# Nanobody edits at the surface of a Cytophagales sulfurtransferase

The target was a sulfurtransferase from Cytophagales, possibly a single domain of it.

Target sequence: MKQIIEIELFDIEKLKNFLVVDIREREEFLEKNIGGINIPAHEITTRIAEIEAKENLVIVCSNGLRSSIMARVIHKKIPTANVYHLSEGIFQ

The site was mostly helical. Target residues Ala41, Leu65, Ile69, Met70 and Val73 offered nonpolar surface, alongside polar Asn63, His42 and Thr45, basic Arg66, Lys76 and Lys77, and acidic Glu25, Glu27 and Glu28.

Starting nanobody: EVQLVESGGGLVQPGGSLTLSCAASGSIGIIVLMAWYRQAPGKKRELVAEITLSLNTGYMDSVKGRFTISRDNAKNSVYLQMNSLRAEDTAVYYCAAETIDDDLDVSLHWGQGTLVTVSS

Structure prediction before any mutation:
């Protein structure tokens, strides 16, 4: 059984073959981001197919608050994925 | 259906204070996060402050130290205390709530907005 791995921004540099999933609202993503795909939290279920084939997922938001919830949701919906959570968010 | 009702907006002088309130009602489920967004004329809507069910908070940089978000989980209500108001804080303020259901589906709900005008 895989566990959610809590990481910080600089730890992303050590990962290979991963996808950043930014769960913020679209306007926030367009203003400033660290790449990857933007799927607002409330769209995750309907858009799960866009990320469910990827083995390594890094779940992010501004400060880690919203993404802590969504990391657990994604982990349950895609039990085969390695889920990493950016615990301090992208703007420390 | 979830309904969010905002109150507390109005006209205030620079340096003044206002408290915004928002109450959630209806078939609410679990509200995992409540937030305040604002939109000034001609600008994109921006996140101002947010608070989780466990009462962790976050703020945009320009309001830190002046605005305080708080939450009463028993009343399904969120508040925004705005102090040291500036003309640049003039906007329609929107309450938002993220809810999660038994199927782990997240929904985002919006209030109708309340106008805050900071003017001499």
């Amino acid at each position: 059984m895989k566990q959610i791995i809590e990481i910080e921004l600089f730890d992303i540099e050590k990962l290979k073959n991963f996808l950043v999933v930014d769960i913020r609202e679209r306007e926030e993503f367009l203003e400033k981001n660290i790449g990857g795909i933007n799927i607002p939290a409330h769209e995750i279920t309907t858009r799960i197919a866009e990320i469910e084939a990827k083995e390594n997922l890094v779940i992010v938001c501004s400060n880690g608050l919203r993404s802590s919830i969504m990391a657990r949701v994604i982990h349950k919906k895609i039990p085969t994925a390695n889920v990493y959570h950016l615990s301090e968010g992208i703007f420390q | 259906e979830v309904q969010l009702v905002e109150s507390g907006g109005g006209l205030v002088q620079p340096g003044g204070s206002l408290t915004l309130s928002c109450a959630a009602s209806g078939s609410i489920g679990i509200i995992v996060l409540m937030a305040w967004y604002r939109q000034a004329p001609g600008k994109k809507r921006e996140l101002v402050a947010e608070i989780t069910l466990s009462l962790n908070t976050g703020y945009m940089d320009s309001v830190k130290g002046r605005f305080t978000i708080s939450r009463d989980n028993a009343k399904n209500s969120v508040y925004l205390q705005m102090n040291s108001l500036r003309a640049e804080d003039t906007a329609v303020y929107y309450c938002a709530a993220e809810t999660i259901d038994d199927d782990l589906d997240v929904s985002l709900h919006w209030g109708q907005g309340t106008l805050v005008t900071v003017s001499s």

All structures and binding effects here were computed, and only experiments could confirm them.

## Trial 1

Proline in place of both Glu50 in CDR2 and Asp103 in CDR3, with tyrosine in place of Leu104, made binding far less likely by the model. Glu50 had formed a salt bridge with target Arg66 and a hydrogen bond with Asn63, while Asp103 and Leu104 had met target Lys77 and Lys76. The variant could not be placed reliably. Lost polar pairing or proline's backbone constraints could have been responsible.

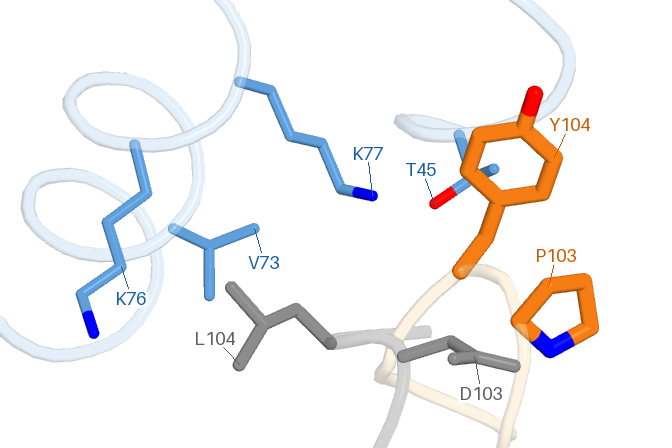
Tyrosine in place of Leu104 and proline in place of Asp103 are overlaid on the earlier pose near target Lys76 and Lys77, with old side chains gray, new ones orange and target residues blue. Only one of the repeated predictions is pictured each time, with dashes for its possible hydrogen bonds; only those that persist from model to model count as bonds in the text.

## Trial 2

The modelled interface improved with proline in place of Val32 in CDR1, lysine in place of Asn56 in CDR2 and threonine in place of Leu108 in CDR3. They kept their respective target partners, Ile69, Leu65 and His42. Binder Leu33 gained contact with target Leu65 and Ile69, and framework Tyr37 gained a hydrogen bond to target Arg66. This suggested closer seating, although no single edit could be credited. All three entered the parent sequence.

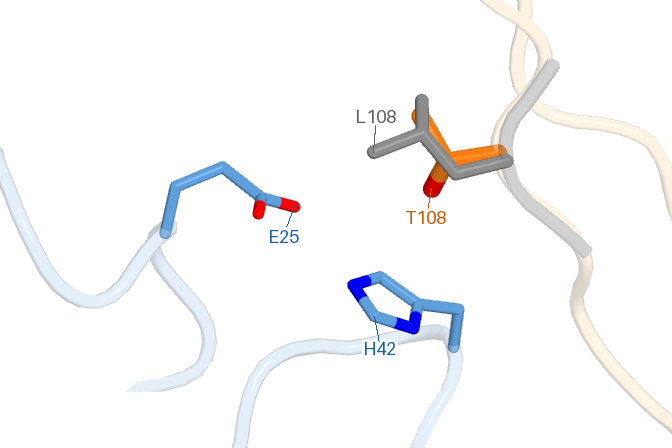
Threonine in place of Leu108 is shown with target Glu25 and His42.

## Trial 3

Glutamine in place of Glu50 and serine in place of Thr52, both in CDR2, were expected to reduce affinity sharply. Both original residues had rested against target Leu65, and no dependable pose remained. Glutamine lacked the charge that had paired with target Arg66, and serine lacked threonine's methyl group, so either loss may have mattered.

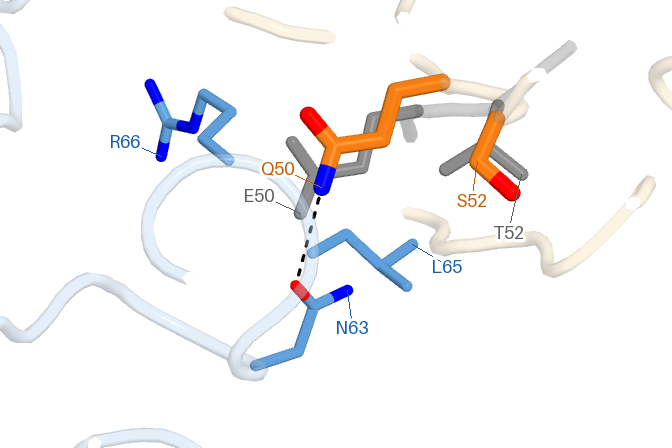
Glutamine in place of Glu50 and serine in place of Thr52 appear with target Asn63, Leu65 and Arg66.

## Trial 4

With tyrosine in place of Thr108 in CDR3, the modelled interface deteriorated severely. Threonine had lain against target His42, whereas the variant's position was uncertain. Since leucine had also fitted here, the aromatic ring was probably too bulky or rigid.

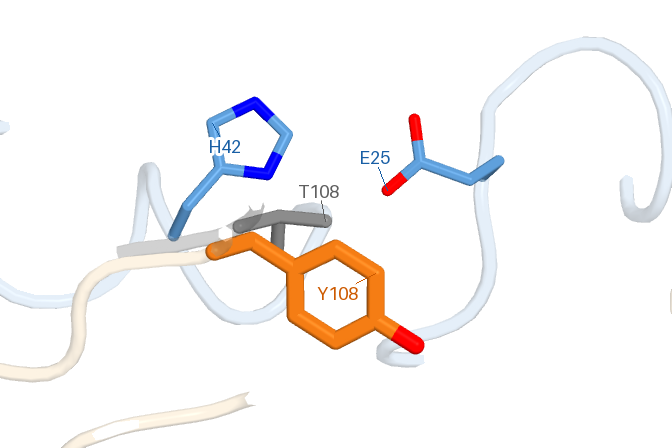
Tyrosine in place of Thr108 is shown with target Glu25 and His42.

## Trial 5

Asparagine in place of Asp103 and threonine in place of Asp105, both in CDR3, made binding less likely by the model. Position 103 kept its backbone hydrogen bond to target Lys77. Position 105 lost its salt bridge to Lys77 and its hydrogen bond to target Thr45, which it now only grazed. Those losses offered a plausible explanation, though two negative charges had been removed together.

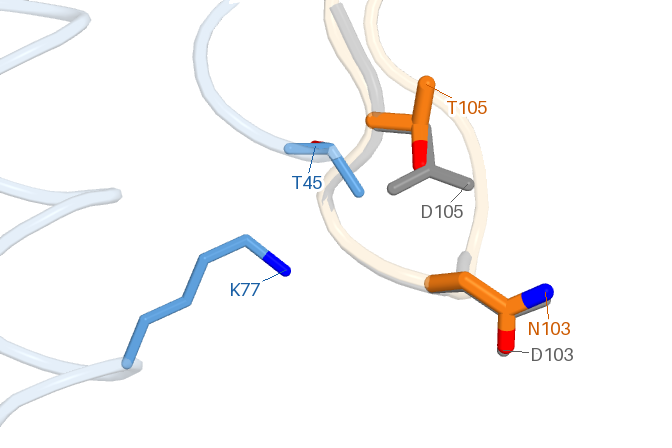
Threonine in place of Asp105 and asparagine in place of Asp103 appear with target Thr45 and Lys77.

## Trial 6

Tyrosine in place of Lys56 in CDR2 was expected to reduce affinity greatly. Lysine had leaned on target Leu65, as had asparagine before it, but tyrosine yielded no trustworthy arrangement. A broad ring may have fitted poorly despite its nonpolar neighbour.

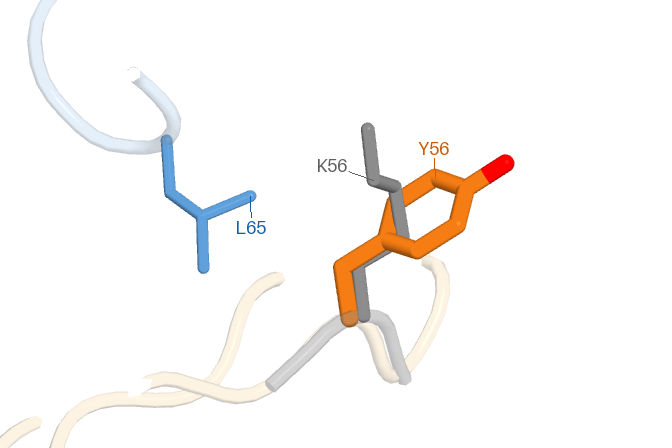
Tyrosine in place of Lys56 is shown with target Leu65.

## Trial 7

Binding became far less likely by the model with arginine in place of Lys56, phenylalanine in place of Tyr59 and serine in place of Thr108. In CDR2, Lys56 had contacted target Leu65 and Tyr59 had brushed Asn63; in CDR3, Thr108 had contacted target His42. Although each edit was conservative, the pose became unreliable, and the contacts did not identify a cause.

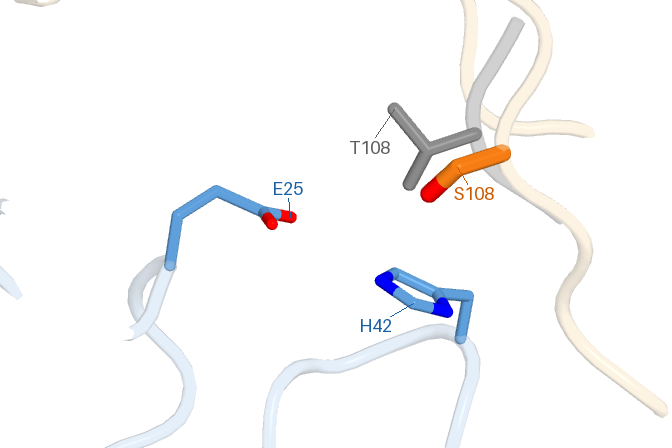
Serine in place of Thr108 appears with target Glu25 and His42.

## Trial 8

Tyrosine in place of Gly58 in CDR2 and methionine in place of Val106 in CDR3 caused a large deterioration of the modelled interface. Glycine had skimmed target Asn63 and Leu65, while valine had nestled against target Ala41 and Met70. Added bulk at either spot could explain why no convincing complex emerged.

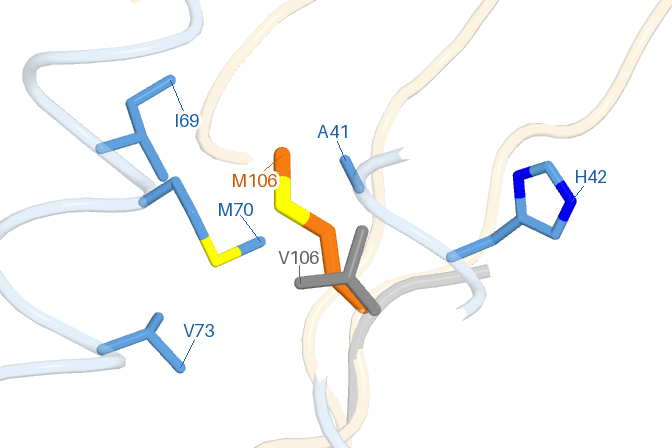
Methionine in place of Val106 is shown with target Ala41, His42, Ile69, Met70 and Val73.

## Trial 9

Alanine in place of Gly58, alone, made binding much less likely by the model. Despite glycine's faint contact with target Asn63 and Leu65, one added methyl group left the binder without a reliable placement. CDR2 may have needed either the clearance or the backbone angles that glycine allowed.

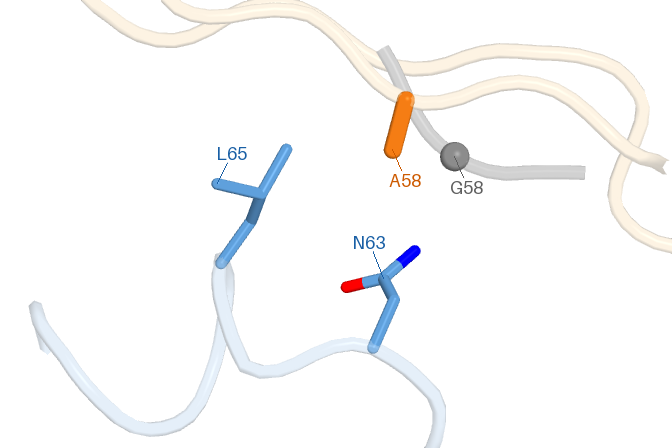
Alanine in place of Gly58 appears with target Asn63 and Leu65.

## Trial 10

Glutamate in place of Ser54 in CDR2 was expected to enhance affinity and joined the parent sequence. Neither residue touched the target consistently, so direct contacts did not explain the gain.

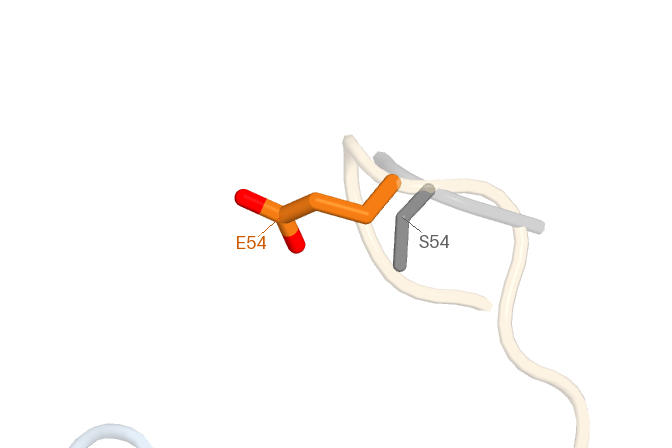
Glutamate in place of Ser54 is shown with no target residue near enough to draw.

## Trial 11

The modelled interface deteriorated sharply with tyrosine in place of Ile100, glutamine in place of Asp105 and threonine in place of Val106, all in CDR3. Ile100 had grazed target Val73, Asp105 had bonded to target Thr45 and Lys77, and Val106 had sat against target Ala41 and Met70. The variant had no credible pose. Extra bulk, lost charge or a hydroxyl in nonpolar surroundings could each have contributed.

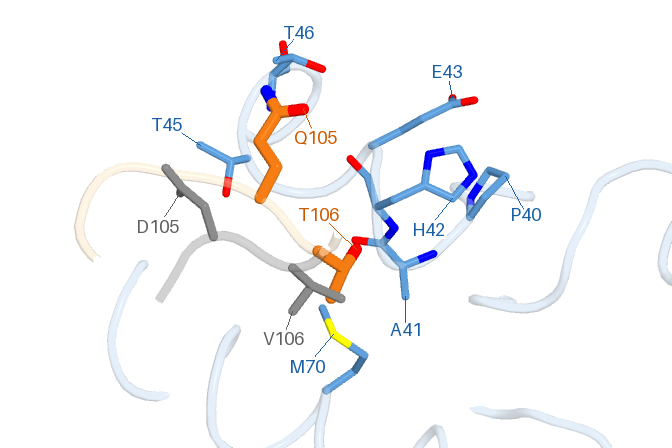
Threonine in place of Val106 and glutamine in place of Asp105 are overlaid on the earlier pose near target Ala41, His42, Thr45 and Met70.

## Trial 12

Threonine in place of Ile28 in CDR1 and leucine in place of Glu98 in CDR3 made binding far more likely by the model. Position 28 had no lasting target contact either way. Leu98 kept light contact with target Ala41 and Arg66 and also brushed Ile69, so a nonpolar residue may have suited this spot, though neither edit was tested alone.

Binder Tyr37 gained packing against target Glu28, as did binder Val106 against Val73. The backbone hydrogen bond to target Lys77 moved from binder Asp103 to Leu104, while Asp105 lost its salt bridge and Thr108 its contact with target His42. Both edits were carried forward.

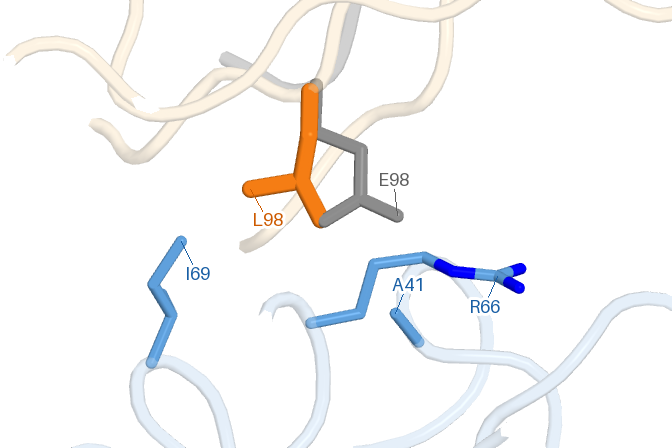
Leucine in place of Glu98 appears with target Ala41, Arg66 and Ile69.

## Trial 13

Asparagine in place of Asp105 in CDR3 left expected affinity about the same and was not retained. The hydrogen bond to target Thr45 survived, although packing against it lapsed. With the salt bridge already absent from the parent sequence, charge here appeared dispensable.

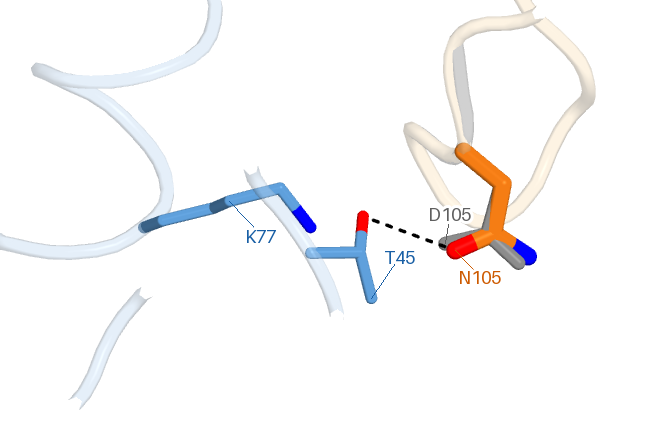
Asparagine in place of Asp105 is shown with target Thr45 and Lys77.

## Trial 14

Phenylalanine in place of Tyr59 in CDR2, with isoleucine in place of Leu98 and leucine in place of Val106 in CDR3, was expected to reduce affinity greatly. Phe59 still skimmed target Asn63, and Ile98 pressed against Arg66. Leu106 kept target Ala41 and Met70 but traded His42 and Val73 for Ile69.

Binder Asp103 and Asp105 regained their bonds to target Lys77 as Leu104 lost its own, and framework Met60 parted from target Phe91. Altered side-chain shapes may have shifted the binder's seating.

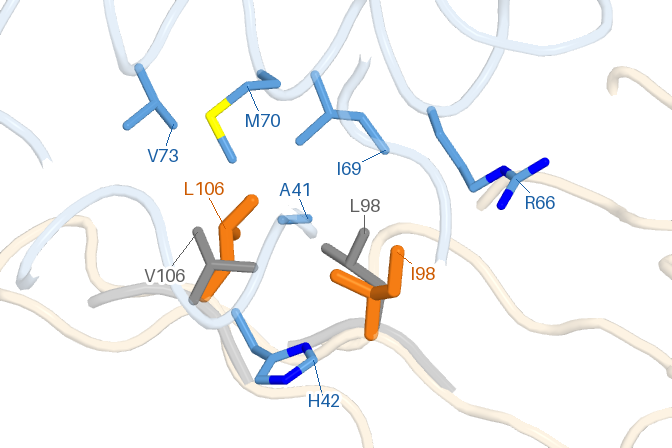
Leucine in place of Val106 and isoleucine in place of Leu98 appear with target Ala41, His42, Arg66, Ile69, Met70 and Val73.

## Trial 15

With arginine in place of Thr57 in CDR2 and threonine in place of Leu104 in CDR3, binding was about as likely as before by the model. Position 57 still only brushed target Leu65. Thr104 preserved the contacts with target Lys76 and Lys77 and added a backbone hydrogen bond to Thr45, while binder Asp103 gained a salt bridge to Lys76. Lost packing by binder Asp105 and Val106, against target Thr45 and His42 respectively, may have offset these gains. The parent sequence stayed unchanged.

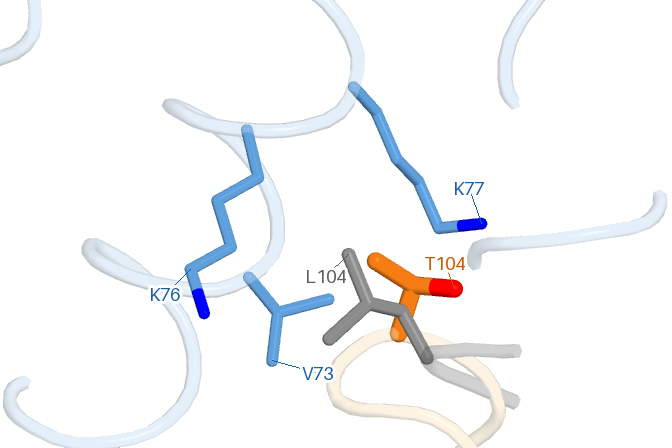
Threonine in place of Leu104 is shown with target Val73, Lys76 and Lys77.

## Trial 16

Alanine in place of Pro32 in CDR1 left the modelled interface about as good and was not kept. Both residues lay against target Ile69, suggesting that proline's ring was unnecessary. Contact with target His42 passed from binder Val106 to Thr108.

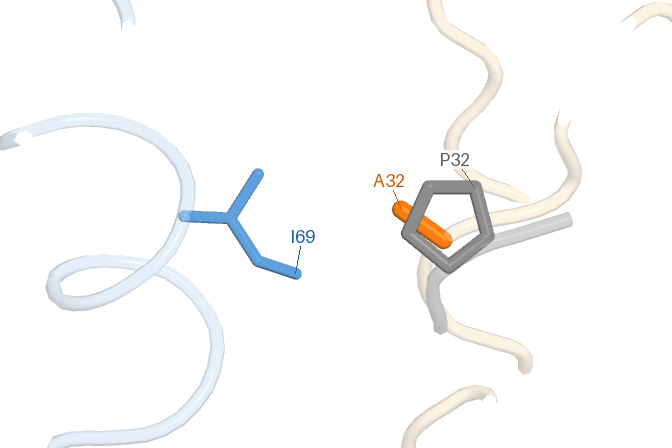
Alanine in place of Pro32 appears with target Ile69.

## The resulting design and what the predictions favored

The best design came from trial 12 and was far more likely to bind than the start, by the model, with a confidently predicted interface. It carried Thr28, Pro32, Glu54, Lys56, Leu98 and Thr108.

Final nanobody: EVQLVESGGGLVQPGGSLTLSCAASGSTGIIPLMAWYRQAPGKKRELVAEITLELKTGYMDSVKGRFTISRDNAKNSVYLQMNSLRAEDTAVYYCAALTIDDDLDVSTHWGQGTLVTVSS

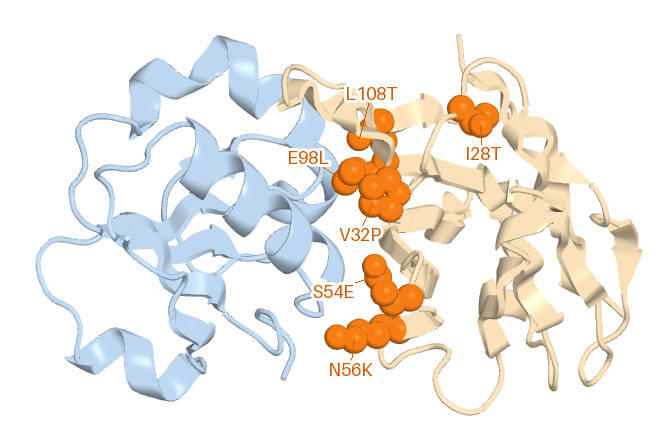
The final complex shows the target in pale blue, the binder in pale orange and side chains changed from the start as orange spheres.

The predictions favored covering target Leu65 and Ile69 with binder Leu33, Thr52, Lys56 and a compact residue at 32, while keeping acidic Glu50 paired with target Arg66 and Asn63. In CDR3, they favored valine at 106 against the nonpolar patch, aspartate or asparagine at 105 for target Thr45, and leucine or threonine at 104. Leu98 and Thr28 helped as a pair, and Glu54 helped for no visible reason. The framework also took part: Tyr37 met target Glu28 and Arg66, Lys44 and Arg45 met Glu27, Met60 met Phe91, and Trp110 met Glu25.

The clearest things to avoid, by the model, were a side chain at Gly58 and tyrosine at 56 or 108. Every variant replacing Glu50 or Val106 also fared far worse, although always alongside other edits, so the predictions favored leaving both intact.